Side-chain swaps in an antibody against ribosomal protein bL12

The target is bL12, a protein of the large ribosomal subunit from Burkholderia cenocepacia. The modelled site is a short loop and its flanking helices, with part of a nearby strand and helix.

Target sequence: MAIAKEDILAAVEGMTVLELNELVKAFEEKFGVSAAAVAVAGPAGGGAAAAAEEKTEFTVVLAEAGANKVSVIKAVRELTGLGLKEAKDLVDGAPKPIKEGVDKAAAEEAKKKLEEAGAKVEVK

Starting antibody Fv: VH: QVQLVQSGAEVKKPGSSVKVSCKASGGTFSDDDYHWVRQAPGQGLEWMGGIYPDIGDTDYNQRFKGRVTITADESTSTAYMELSSLRSEDTAVYYCARDNSEGNVYYYIAYWGQGTLVTVSS VL: DIVMTQTPLSLSVTPGQPASISCRSSQSLRSLTGLIILHWYLQKPGQSPQLLIYFLSNRNSGVPDRFSGSGSGTDFTLKISRVEAEDVGVYYCMQQFQLPYTFGQGTKLEIK

Predicted complex (target, then binder):
Amino acid sequence: MAIAKEDILAAVEGMTVLELNELVKAFEEKFGVSAAAVAVAGPAGGGAAAAAEEKTEFTVVLAEAGANKVSVIKAVRELTGLGLKEAKDLVDGAPKPIKEGVDKAAAEEAKKKLEEAGAKVEVK
Amino acid sequence: QVQLVQSGAEVKKPGSSVKVSCKASGGTFSDDDYHWVRQAPGQGLEWMGGIYPDIGDTDYNQRFKGRVTITADESTSTAYMELSSLRSEDTAVYYCARDNSEGNVYYYIAYWGQGTLVTVSS
Amino acid sequence: DIVMTQTPLSLSVTPGQPASISCRSSQSLRSLTGLIILHWYLQKPGQSPQLLIYFLSNRNSGVPDRFSGSGSGTDFTLKISRVEAEDVGVYYCMQQFQLPYTFGQGTKLEIK
């Protein structure tokens, strides 16, 4: 059966995050593959640090633009591909989320770039 | 219709300066960013720097910082690039280019001027 | 600086046949928002560059649908499904992800 990949992508675009997660699980079970990173190793992770469970998705929040708005606007444009007007509006409206649902490495890199530009950034 | 019209070809001696103009029409001048890209004979494209009129700032390729000055005059909708201390290896076609962010939340270089040949020879 | 490497540097194609041009970046061009900030330009003989594809796969207004872009965060491909005589010129990939913005070396397309 040849369902076009464009039809699949359109269906996925309409999904909530929860629905997409369930779809990924179903794919993993059906095809015998795992998209999960190696979890914290089983017995080594036996500590009951419930609140410290490793997140896989983060939100990058521009908390404050700082004294050099121009530098922060340019950093936001580079990070997001937003046009100048949209990046300026985002910075002027801080605190604002820049992007939700990014991995840890992307979130930390974004934080570093924005802090180098003079912003205060939270990764939640 | 966005258009970028550049000043005419120039012949310069080593050690002098050249200033190339780029007159923009269509859209609002300060809504977009402007870039300068050069192309030496038989060579590829090299980004030199850009100007962001709305926020009043510039960026330069490190290779050219110190010799390149990019400015804009909003009243005439014109961007300028000045290259000083010219050398024979600065012989190239110099293009101005304009981002397209109007009517779009994202930006990308979309419009190019016709190019200006600058020849540096003794 | 992000290095953009194109292959091949020269391509000779029979009219009506497909063509494929590869571009590789020295690091990911994926933005925080998931956009891949990679553009394709065509410079026809004696002309200025013109935008073909922006953000990996979006065709610029007026670009025929025989042009398509695809790729990952570091490996990108421009495809022409049926090459025509007016497609002659030099194709450049360009990253606008990180300063300084950089171009690939160019791929010259000729009709044989």
């Amino acid at each position: 059966m040849a369902i076009a990949k464009e039809d699949i992508l359109a269906a996925v675009e309409g999904m909530t995050v929860l629905e997409l997660n369930e779809l990924v699980k179903a794919f993993e079970e059906k095809f015998g593959v795992s998209a999960a990173a190696v979890a914290v190793a089983g017995p080594a992770g036996g500590g009951a640090a419930a609140a410290a469970e490793e997140k896989t998705e983060f939100t990058v929040v521009l908390a404050e633009a700082g004294a050099n708005k121009v530098s922060v606007i340019k950093a936001v444009r580079e990070l997001t591909g937003l046009g100048l007007k949209e990046a300026k509006d985002l910075v002027d409206g801080a605190p604002k989320p820049i992007k939700e649902g990014v991995d840890k490495a992307a979130a930390e890199e974004a934080k570093k770039k924005l802090e180098e530009a003079g912003a205060k950034v939270e990764v939640k | 219709q966005v258009q970028l019209v550049q000043s005419g070809a120039e012949v310069k001696k080593p050690g002098s300066s050249v200033k190339v103009s780029c007159k923009a029409s269509g859209g609002t001048f300060s809504d977009d960013d402007y870039h300068w890209v050069r192309q030496a004979p038989g060579q590829g494209l090299e980004w030199m720097g850009g100007i962001y009129p709305d926020i009043g700032d510039t960026d330069y390729n490190q290779r050219f910082k110190g010799r390149v000055t990019i400015t804009a005059d909003e009243s005439t909708s014109t961007a300028y690039m000045e290259l000083s201390s010219l050398r024979s290896e600065d012989t190239a076609v110099y293009y101005c280019a304009r981002d397209n962010s109007e009517g779009n939340v994202y930006y990308y270089i979309a419009y190019w001027g016709q190019g200006t040949l600058v020849t540096v020879s003794s | 600086d992000i290095v953009m490497t194109q292959t091949p540097l020269s391509l000779s194609v029979t009219p009506g046949q497909p063509a494929s041009i590869s571009c590789r970046s020295s690091q990911s061009l994926r933005s925080l928002t998931g956009l891949i900030i990679l553009h394709w330009y065509l410079q026809k003989p004696g002309q200025s560059p013109q935008l073909l594809i922006y953000f990996l796969s979006n065709r610029n207004s007026g670009v025929p649908d025989r042009f398509s872009g695809s790729g990952s965060g570091t490996d990108f491909t421009l495809k022409i499904s049926r090459v025509e005589a007016e497609d002659v010129g030099v194709y450049y990939c360009m990253q606008q992800f990180q300063l300084p913005y950089t171009f690939g070396q160019g791929t010259k397309l000729e009709i044989k």

Residues are numbered sequentially along each chain. H: and L: mark the antibody's heavy and light chains, and target residues have no prefix. All structures and outcomes here are computed, and none is measured in a lab.

At the start, H:Asp33 and H:Asp99 form salt bridges with Arg77, as H:Asp57 and H:Asp59 do with Lys74. CDR-H3 follows the loop from Gly81 to Gly83, while CDR-L1 meets Leu79 and Thr80. Each variant is made from and compared with the parent, the best design so far.

Variant 1. What happens in CDR-H3 with threonine in place of H:Asn104 and proline in place of H:Val105?

Result: The pair is favored by the calculation and becomes the parent. Neither residue at H:104 has a lasting target contact. Proline keeps valine's backbone hydrogen bond with Gly83 and its contact with Glu86. It may stiffen the loop in a useful shape, but neither swap can be credited alone.

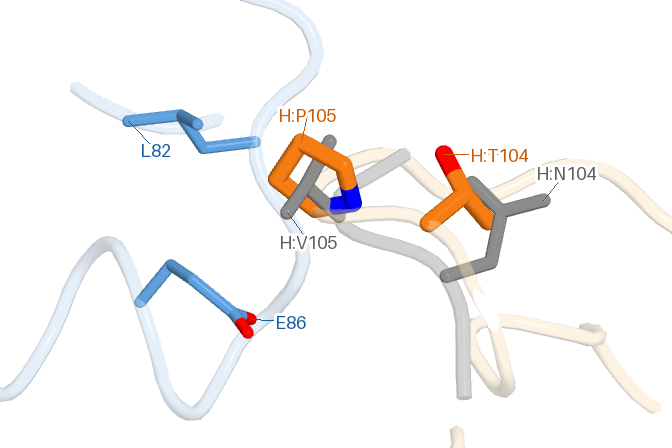
H:Thr104 and H:Pro105 are shown with Leu82 and Glu86, the old binder overlaid on the new pose, with old side chains gray, new ones orange and target residues blue. Only one of the repeated predictions is pictured each time, with dashes for its possible hydrogen bonds; the description keeps to bonds found in a majority of the models.

Variant 2. How does the design fare with isoleucine in place of H:Tyr52 and phenylalanine in place of H:Tyr106?

Result: It performs about equally in silico, so the parent stays. In CDR-H2, position H:52 trades Lys74 and Arg77 for Leu84, while H:Ile55 loses Lys74 and Leu84. Phenylalanine remains against Gly81 and Leu82 and adds Thr16 and Val17. These gains and losses may cancel.

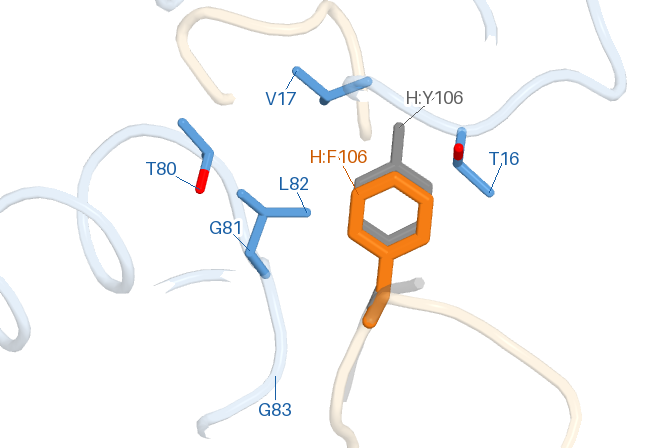
Phenylalanine in place of H:Tyr106 is shown with Thr16, Val17, Gly81 and Leu82.

Variant 3. What is the effect of glutamine in place of H:Asp57 in CDR-H2?

Result: The swap is predicted to destabilize the complex. Aspartate lies against Val70 and pairs with Lys74, whereas neutral glutamine only grazes them. The lost salt bridge is the likely cost, and H:Tyr52 and H:Ile55 also lose touch with the lysine.

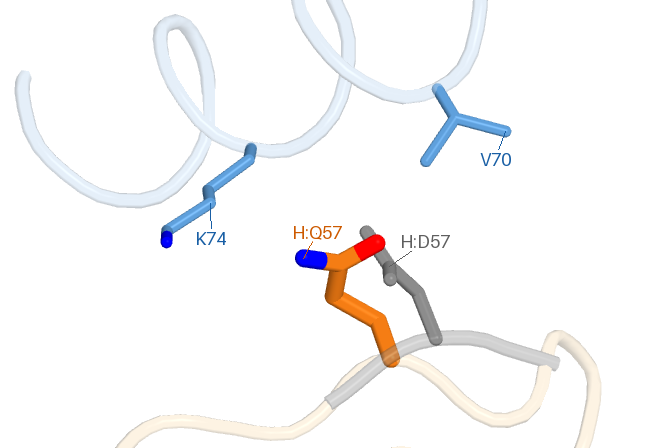
Glutamine in place of H:Asp57 is shown with Val70 and Lys74.

Variant 4. In CDR-L1, what comes of tryptophan in place of L:Arg30 and tyrosine in place of L:Leu32?

Result: The calculation strongly disfavors the pair. Position L:30 has no steady partner before or after. Tyrosine keeps leucine's backbone bond with Leu79 and its contacts with Lys99, Val102, Ala106 and Ala110, adding Val60 and Ile98. However, H:Tyr52 and H:Ile55 lose Lys74. Wider local contact need not improve the whole interface, and either swap could be responsible.

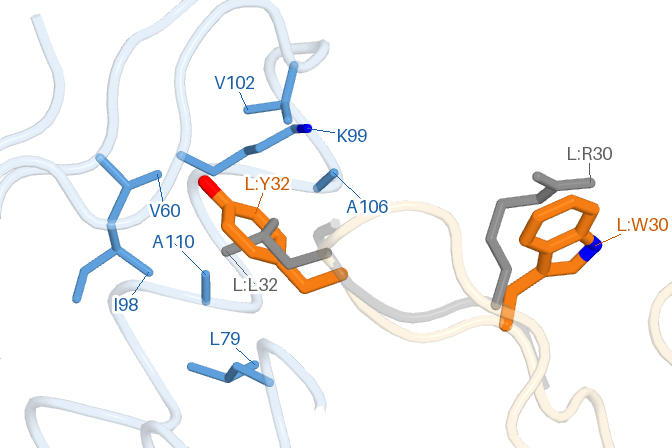
L:Trp30 and L:Tyr32 appear with target residues including Val60, Leu79, Ile98 and Lys99.

Variant 5. What does aspartate in place of H:Tyr52 do?

Result: This variant underperforms by a wide margin in silico. Aspartate gains a salt bridge with Arg77, but the ring that rested against Lys74 and Arg77 is gone. H:Asp54 loses its salt bridge with Lys88, and H:Ile55 loses Lys74 and Leu84. Another charge in this already acidic loop may be a poor exchange for nonpolar surface.

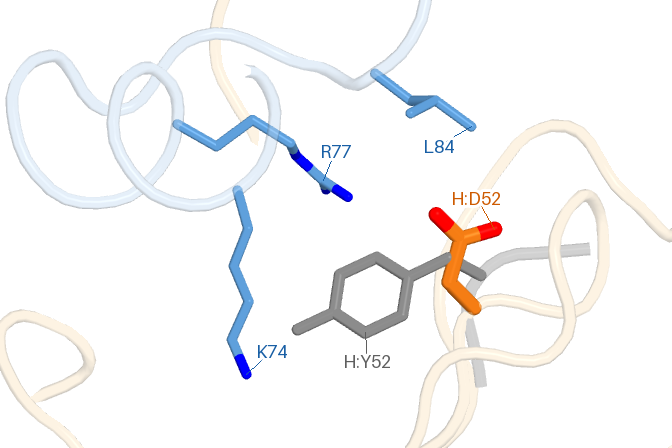
Aspartate in place of H:Tyr52 is shown with Lys74, Arg77 and Leu84.

Variant 6. How does asparagine in place of H:Pro105 compare with the parent?

Result: It is disfavored by the calculation. The backbone bond with Gly83 survives, but the contact with Glu86 disappears. Both valine and proline make that contact, which suggests that a compact nonpolar side chain suits this spot.

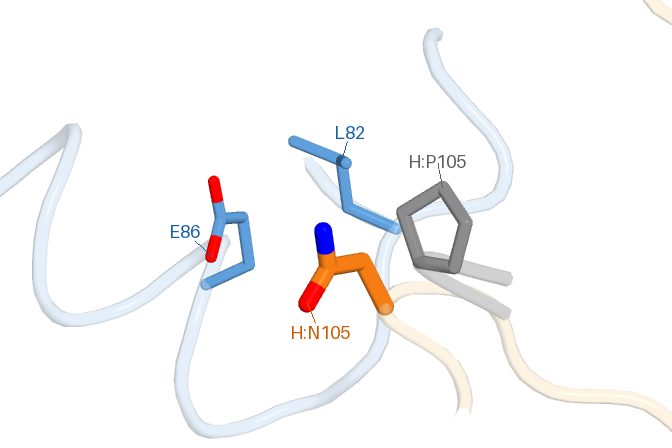
Asparagine in place of H:Pro105 is shown with Leu82 and Glu86.

Variant 7. What follows from glutamine in place of H:Tyr52 and serine in place of H:Tyr106?

Result: Together they are predicted to destabilize the complex greatly. Glutamine meets Leu84 instead of Lys74 and Arg77. Serine makes a backbone bond with Gly81 but lacks the ring that covered Gly81 and Leu82. The pose shifts, breaking the backbone bonds from H:Pro105 to Gly83 and from H:Tyr107 to Gly81. Removing both rings may let CDR-H3 slip along the target loop.

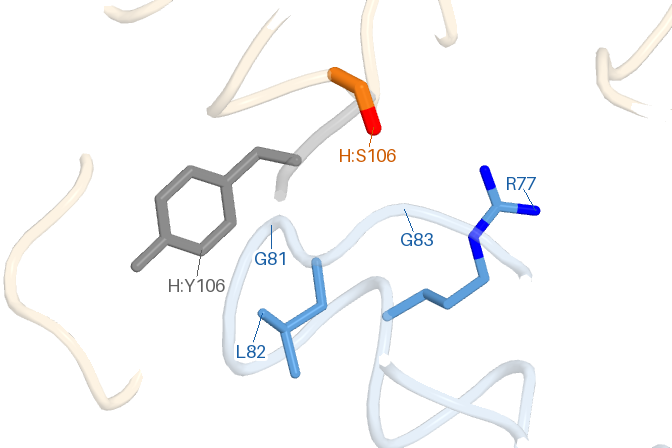
Serine in place of H:Tyr106 is shown with Arg77 and Gly81 to Gly83, the old binder overlaid.

Variant 8. What happens with arginine in place of H:Asp33 in CDR-H1?

Result: The variant is heavily disfavored by the calculation. A salt bridge with Arg77 gives way to positive charges side by side, and their repulsion probably explains the loss. Neighboring H:Asp32 picks up a salt bridge with Arg77, which does not rescue the design.

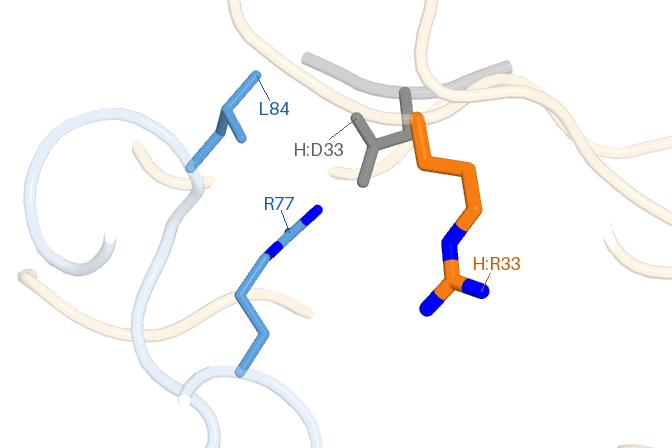
Arginine in place of H:Asp33 is shown with Arg77 and Leu84.

Variant 9. What is the effect of leucine in place of L:Thr33 in CDR-L1?

Result: The swap is predicted to stabilize the complex and is carried forward. Threonine touches Thr80 and hydrogen bonds to its backbone. Leucine gives up that bond but spans Thr80, Leu82 and Lys99, while L:Ser31 now bonds to the Thr80 backbone. The interface thus seems to gain nonpolar contact while keeping a polar partner for Thr80.

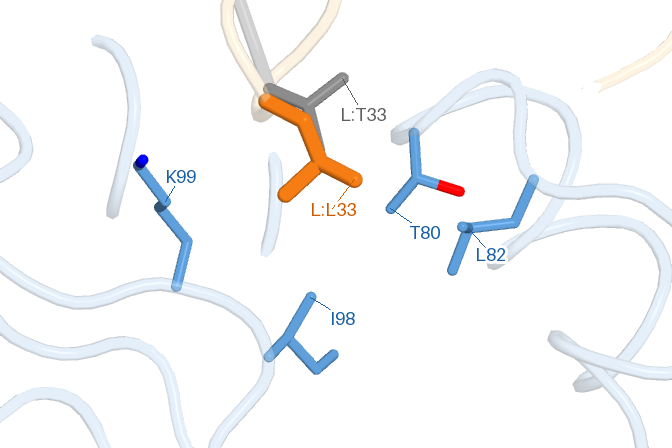
Leucine in place of L:Thr33 is shown with Thr80, Leu82, Ile98 and Lys99.

Variant 10. What does phenylalanine in place of H:Tyr106 do alone?

Result: The calculation shows no real preference, and tyrosine stays. Either ring lies over Gly81 and Leu82, so the hydroxyl appears to contribute little.

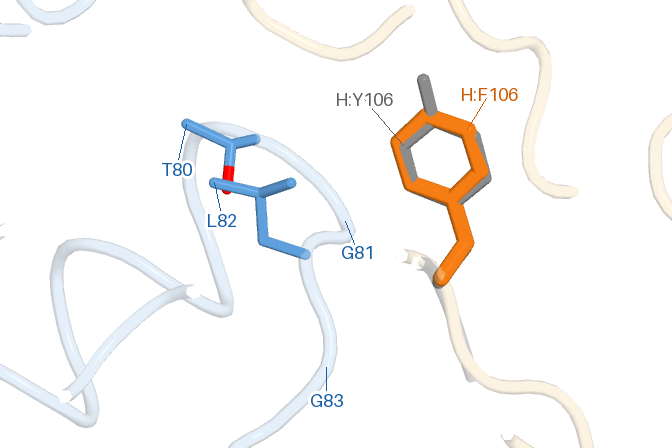
Phenylalanine in place of H:Tyr106 is shown with Thr80 to Gly83.

Variant 11. How does glutamine in place of H:Ile55 in CDR-H2 fare?

Result: It underperforms the parent in silico. Isoleucine reaches Val70, Lys74 and Leu84, while glutamine retains only Val70. H:Asp57 also loses its salt bridge with Lys74. A branched hydrocarbon probably fits this patch better and may help position the neighboring acid.

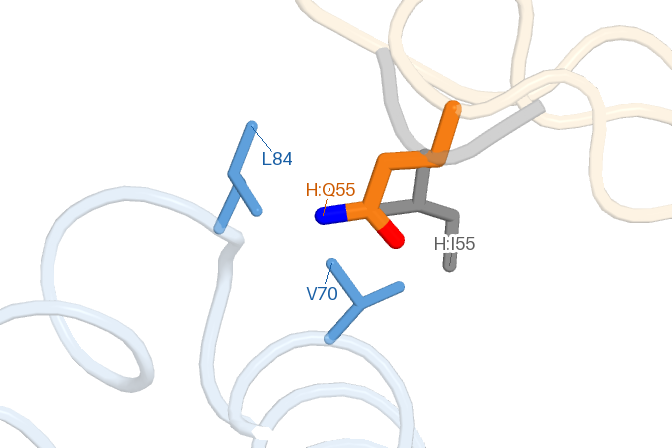
Glutamine in place of H:Ile55 is shown with Val70 and Leu84, the old binder overlaid.

Variant 12. What comes of tryptophan in place of L:Ser31 in CDR-L1?

Result: The calculation strongly disfavors it. Serine sits against Thr80 and bonds to its backbone, and a bulky indole may not fit there. The variant cannot be placed reliably on the target, so there are no trustworthy new contacts to confirm this.

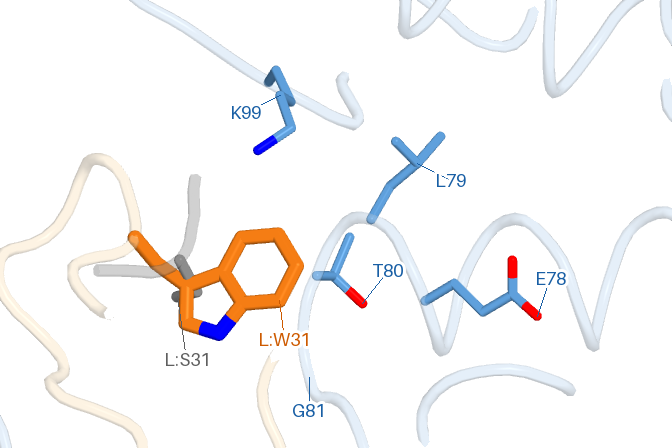
Tryptophan in place of L:Ser31 is shown with Glu78 to Gly81 and Lys99, the old binder overlaid.

Variant 13. What about glutamine in place of L:Ser31?

Result: A large destabilization is predicted. Glutamine keeps the hydrogen bond to the Thr80 backbone and also touches Leu79, but L:Leu33 loses Leu82, H:Pro105 loses Glu86 and H:Tyr52 loses Lys74. Taken with the tryptophan variant, this suggests that small size matters here even when the bond is preserved.

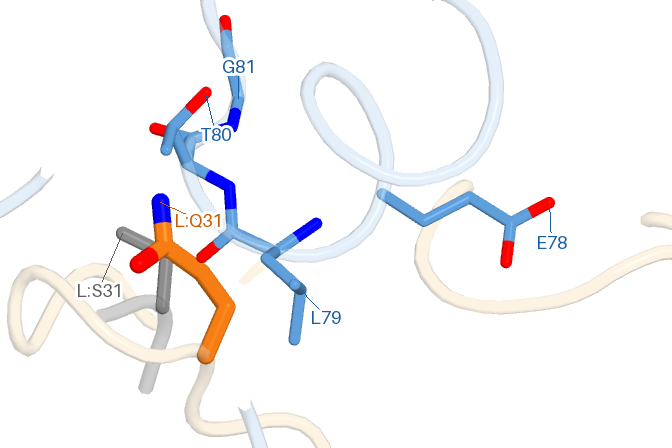
Glutamine in place of L:Ser31 is shown with Glu78 to Gly81.

Variant 14. What happens with valine in place of L:Ile37 in CDR-L1?

Result: In silico, the variant underperforms. Isoleucine just brushes Gly81, and the shorter valine has no persistent target contact. So small a difference does not readily explain the outcome.

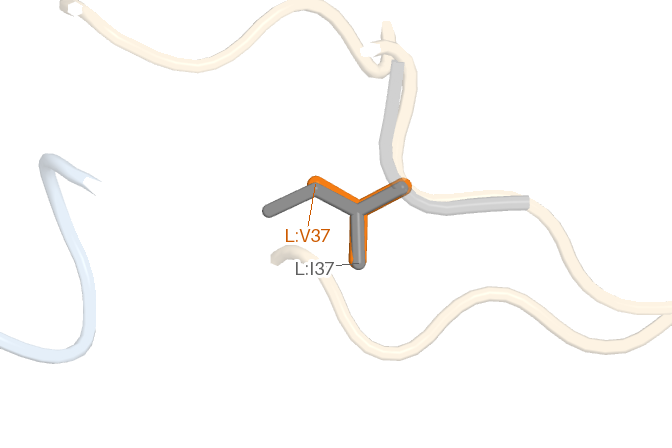
Valine in place of L:Ile37 is shown with the old binder overlaid and no target residue near enough to draw.

Variant 15. How does phenylalanine in place of H:Tyr106 combine with aspartate in place of L:Gln98 in CDR-L3?

Result: The combination is disfavored by the calculation. Glutamine only skims Glu78 and Lys113, whereas aspartate forms a salt bridge with Lys113. Phenylalanine keeps Gly81 and Leu82 and adds Val12, but other heavy-chain residues lose contacts with Val70, Gly83 and Leu84. Since phenylalanine alone is neutral in this parent, the aspartate, or its pairing with phenylalanine, is the likely liability.

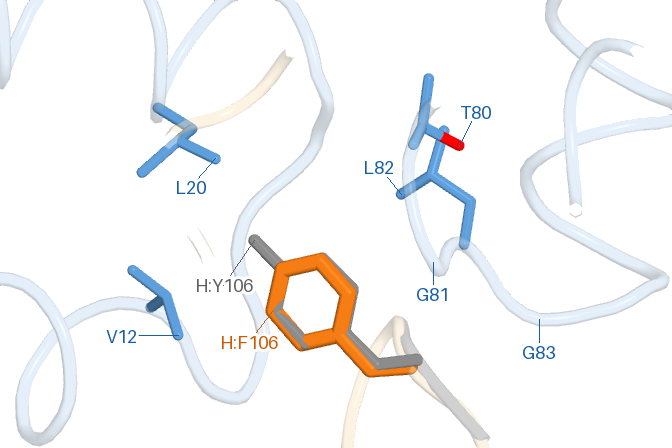
Phenylalanine in place of H:Tyr106 is shown with Val12, Leu20 and Thr80 to Gly83, the old binder overlaid.

Variant 16. What is the effect of phenylalanine in place of L:Leu32?

Result: Predicted stability is about unchanged, and leucine stays. Both residues make the backbone bond with Leu79 and touch Lys99 and Ala110. The ring also reaches Val60, Ile98, Val102 and Ala106, and the contacts do not reveal why this brings no gain.

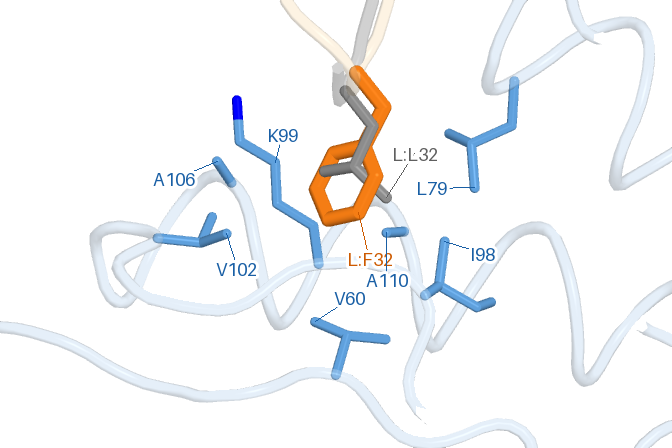
Phenylalanine in place of L:Leu32 appears with target residues including Val60, Leu79, Lys99 and Ala110.

Variant 17. What does tryptophan in place of H:Tyr106 do?

Result: It underperforms severely in silico. Tryptophan still covers Gly81 and Leu82 and adds Val17, so the contacts offer no clear cause. Given that phenylalanine is tolerated, the larger double ring may fit awkwardly.

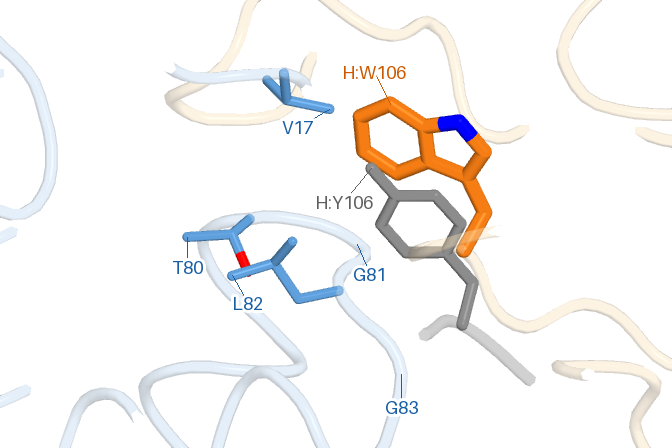
Tryptophan in place of H:Tyr106 is shown with Val17 and Thr80 to Gly83.

Variant 18. How does isoleucine in place of H:Tyr52 fare alone?

Result: It outperforms the parent in silico and is kept. Tyrosine leans on Lys74 and Arg77, whereas isoleucine takes over the Leu84 contact from H:Ile55. An aliphatic partner plausibly suits that leucine. The same swap brings no net gain in variant 2, which also has H:Phe106 and L:Thr33, so its benefit seems to depend on context.

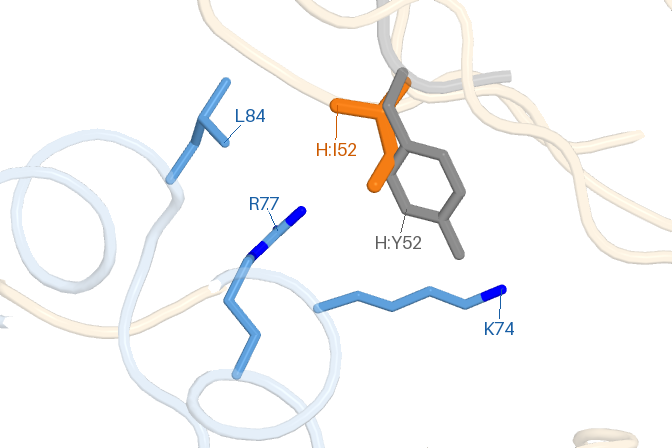
Isoleucine in place of H:Tyr52 is shown with Lys74, Arg77 and Leu84.

Variant 18 is the best design overall and is strongly favored over the start by the calculation. It carries H:Ile52, H:Thr104, H:Pro105 and L:Leu33.

Final sequence: VH: QVQLVQSGAEVKKPGSSVKVSCKASGGTFSDDDYHWVRQAPGQGLEWMGGIIPDIGDTDYNQRFKGRVTITADESTSTAYMELSSLRSEDTAVYYCARDNSEGTPYYYIAYWGQGTLVTVSS VL: DIVMTQTPLSLSVTPGQPASISCRSSQSLRSLLGLIILHWYLQKPGQSPQLLIYFLSNRNSGVPDRFSGSGSGTDFTLKISRVEAEDVGVYYCMQQFQLPYTFGQGTKLEIK

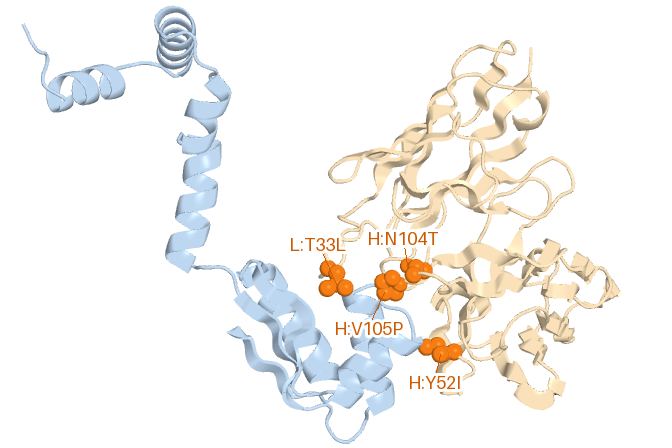
The final complex shows the target in pale blue and the binder in pale orange, with side chains that differ from the start as orange spheres.

Against this target, the predictions favor acids facing the basic helical residues: H:Asp33 at Arg77, H:Asp57 and H:Asp59 at Lys74, and H:Asp54 at Lys88, though only H:33 and H:57 are probed by swaps. Beside them, they favor branched nonpolar side chains, with H:Ile52 at Leu84 and H:Ile55 at Val70. Along the target loop, the preferred arrangement has compact H:Pro105 bonding through its backbone to Gly83, tyrosine or phenylalanine at H:106, and H:Tyr107 alongside. On the light chain, it has a small hydrogen-bonding serine at L:31, leucine or phenylalanine at L:32, leucine at L:33 across Thr80, Leu82 and Lys99, and isoleucine at L:37.

The predictions argue against a positive charge facing Arg77, loss of the acid at H:57, larger residues at L:31, tryptophan at H:106, and the polar replacements tried at H:52, H:55 and H:105. They also suggest that a new salt bridge or extra contact is not enough when established contacts give way elsewhere.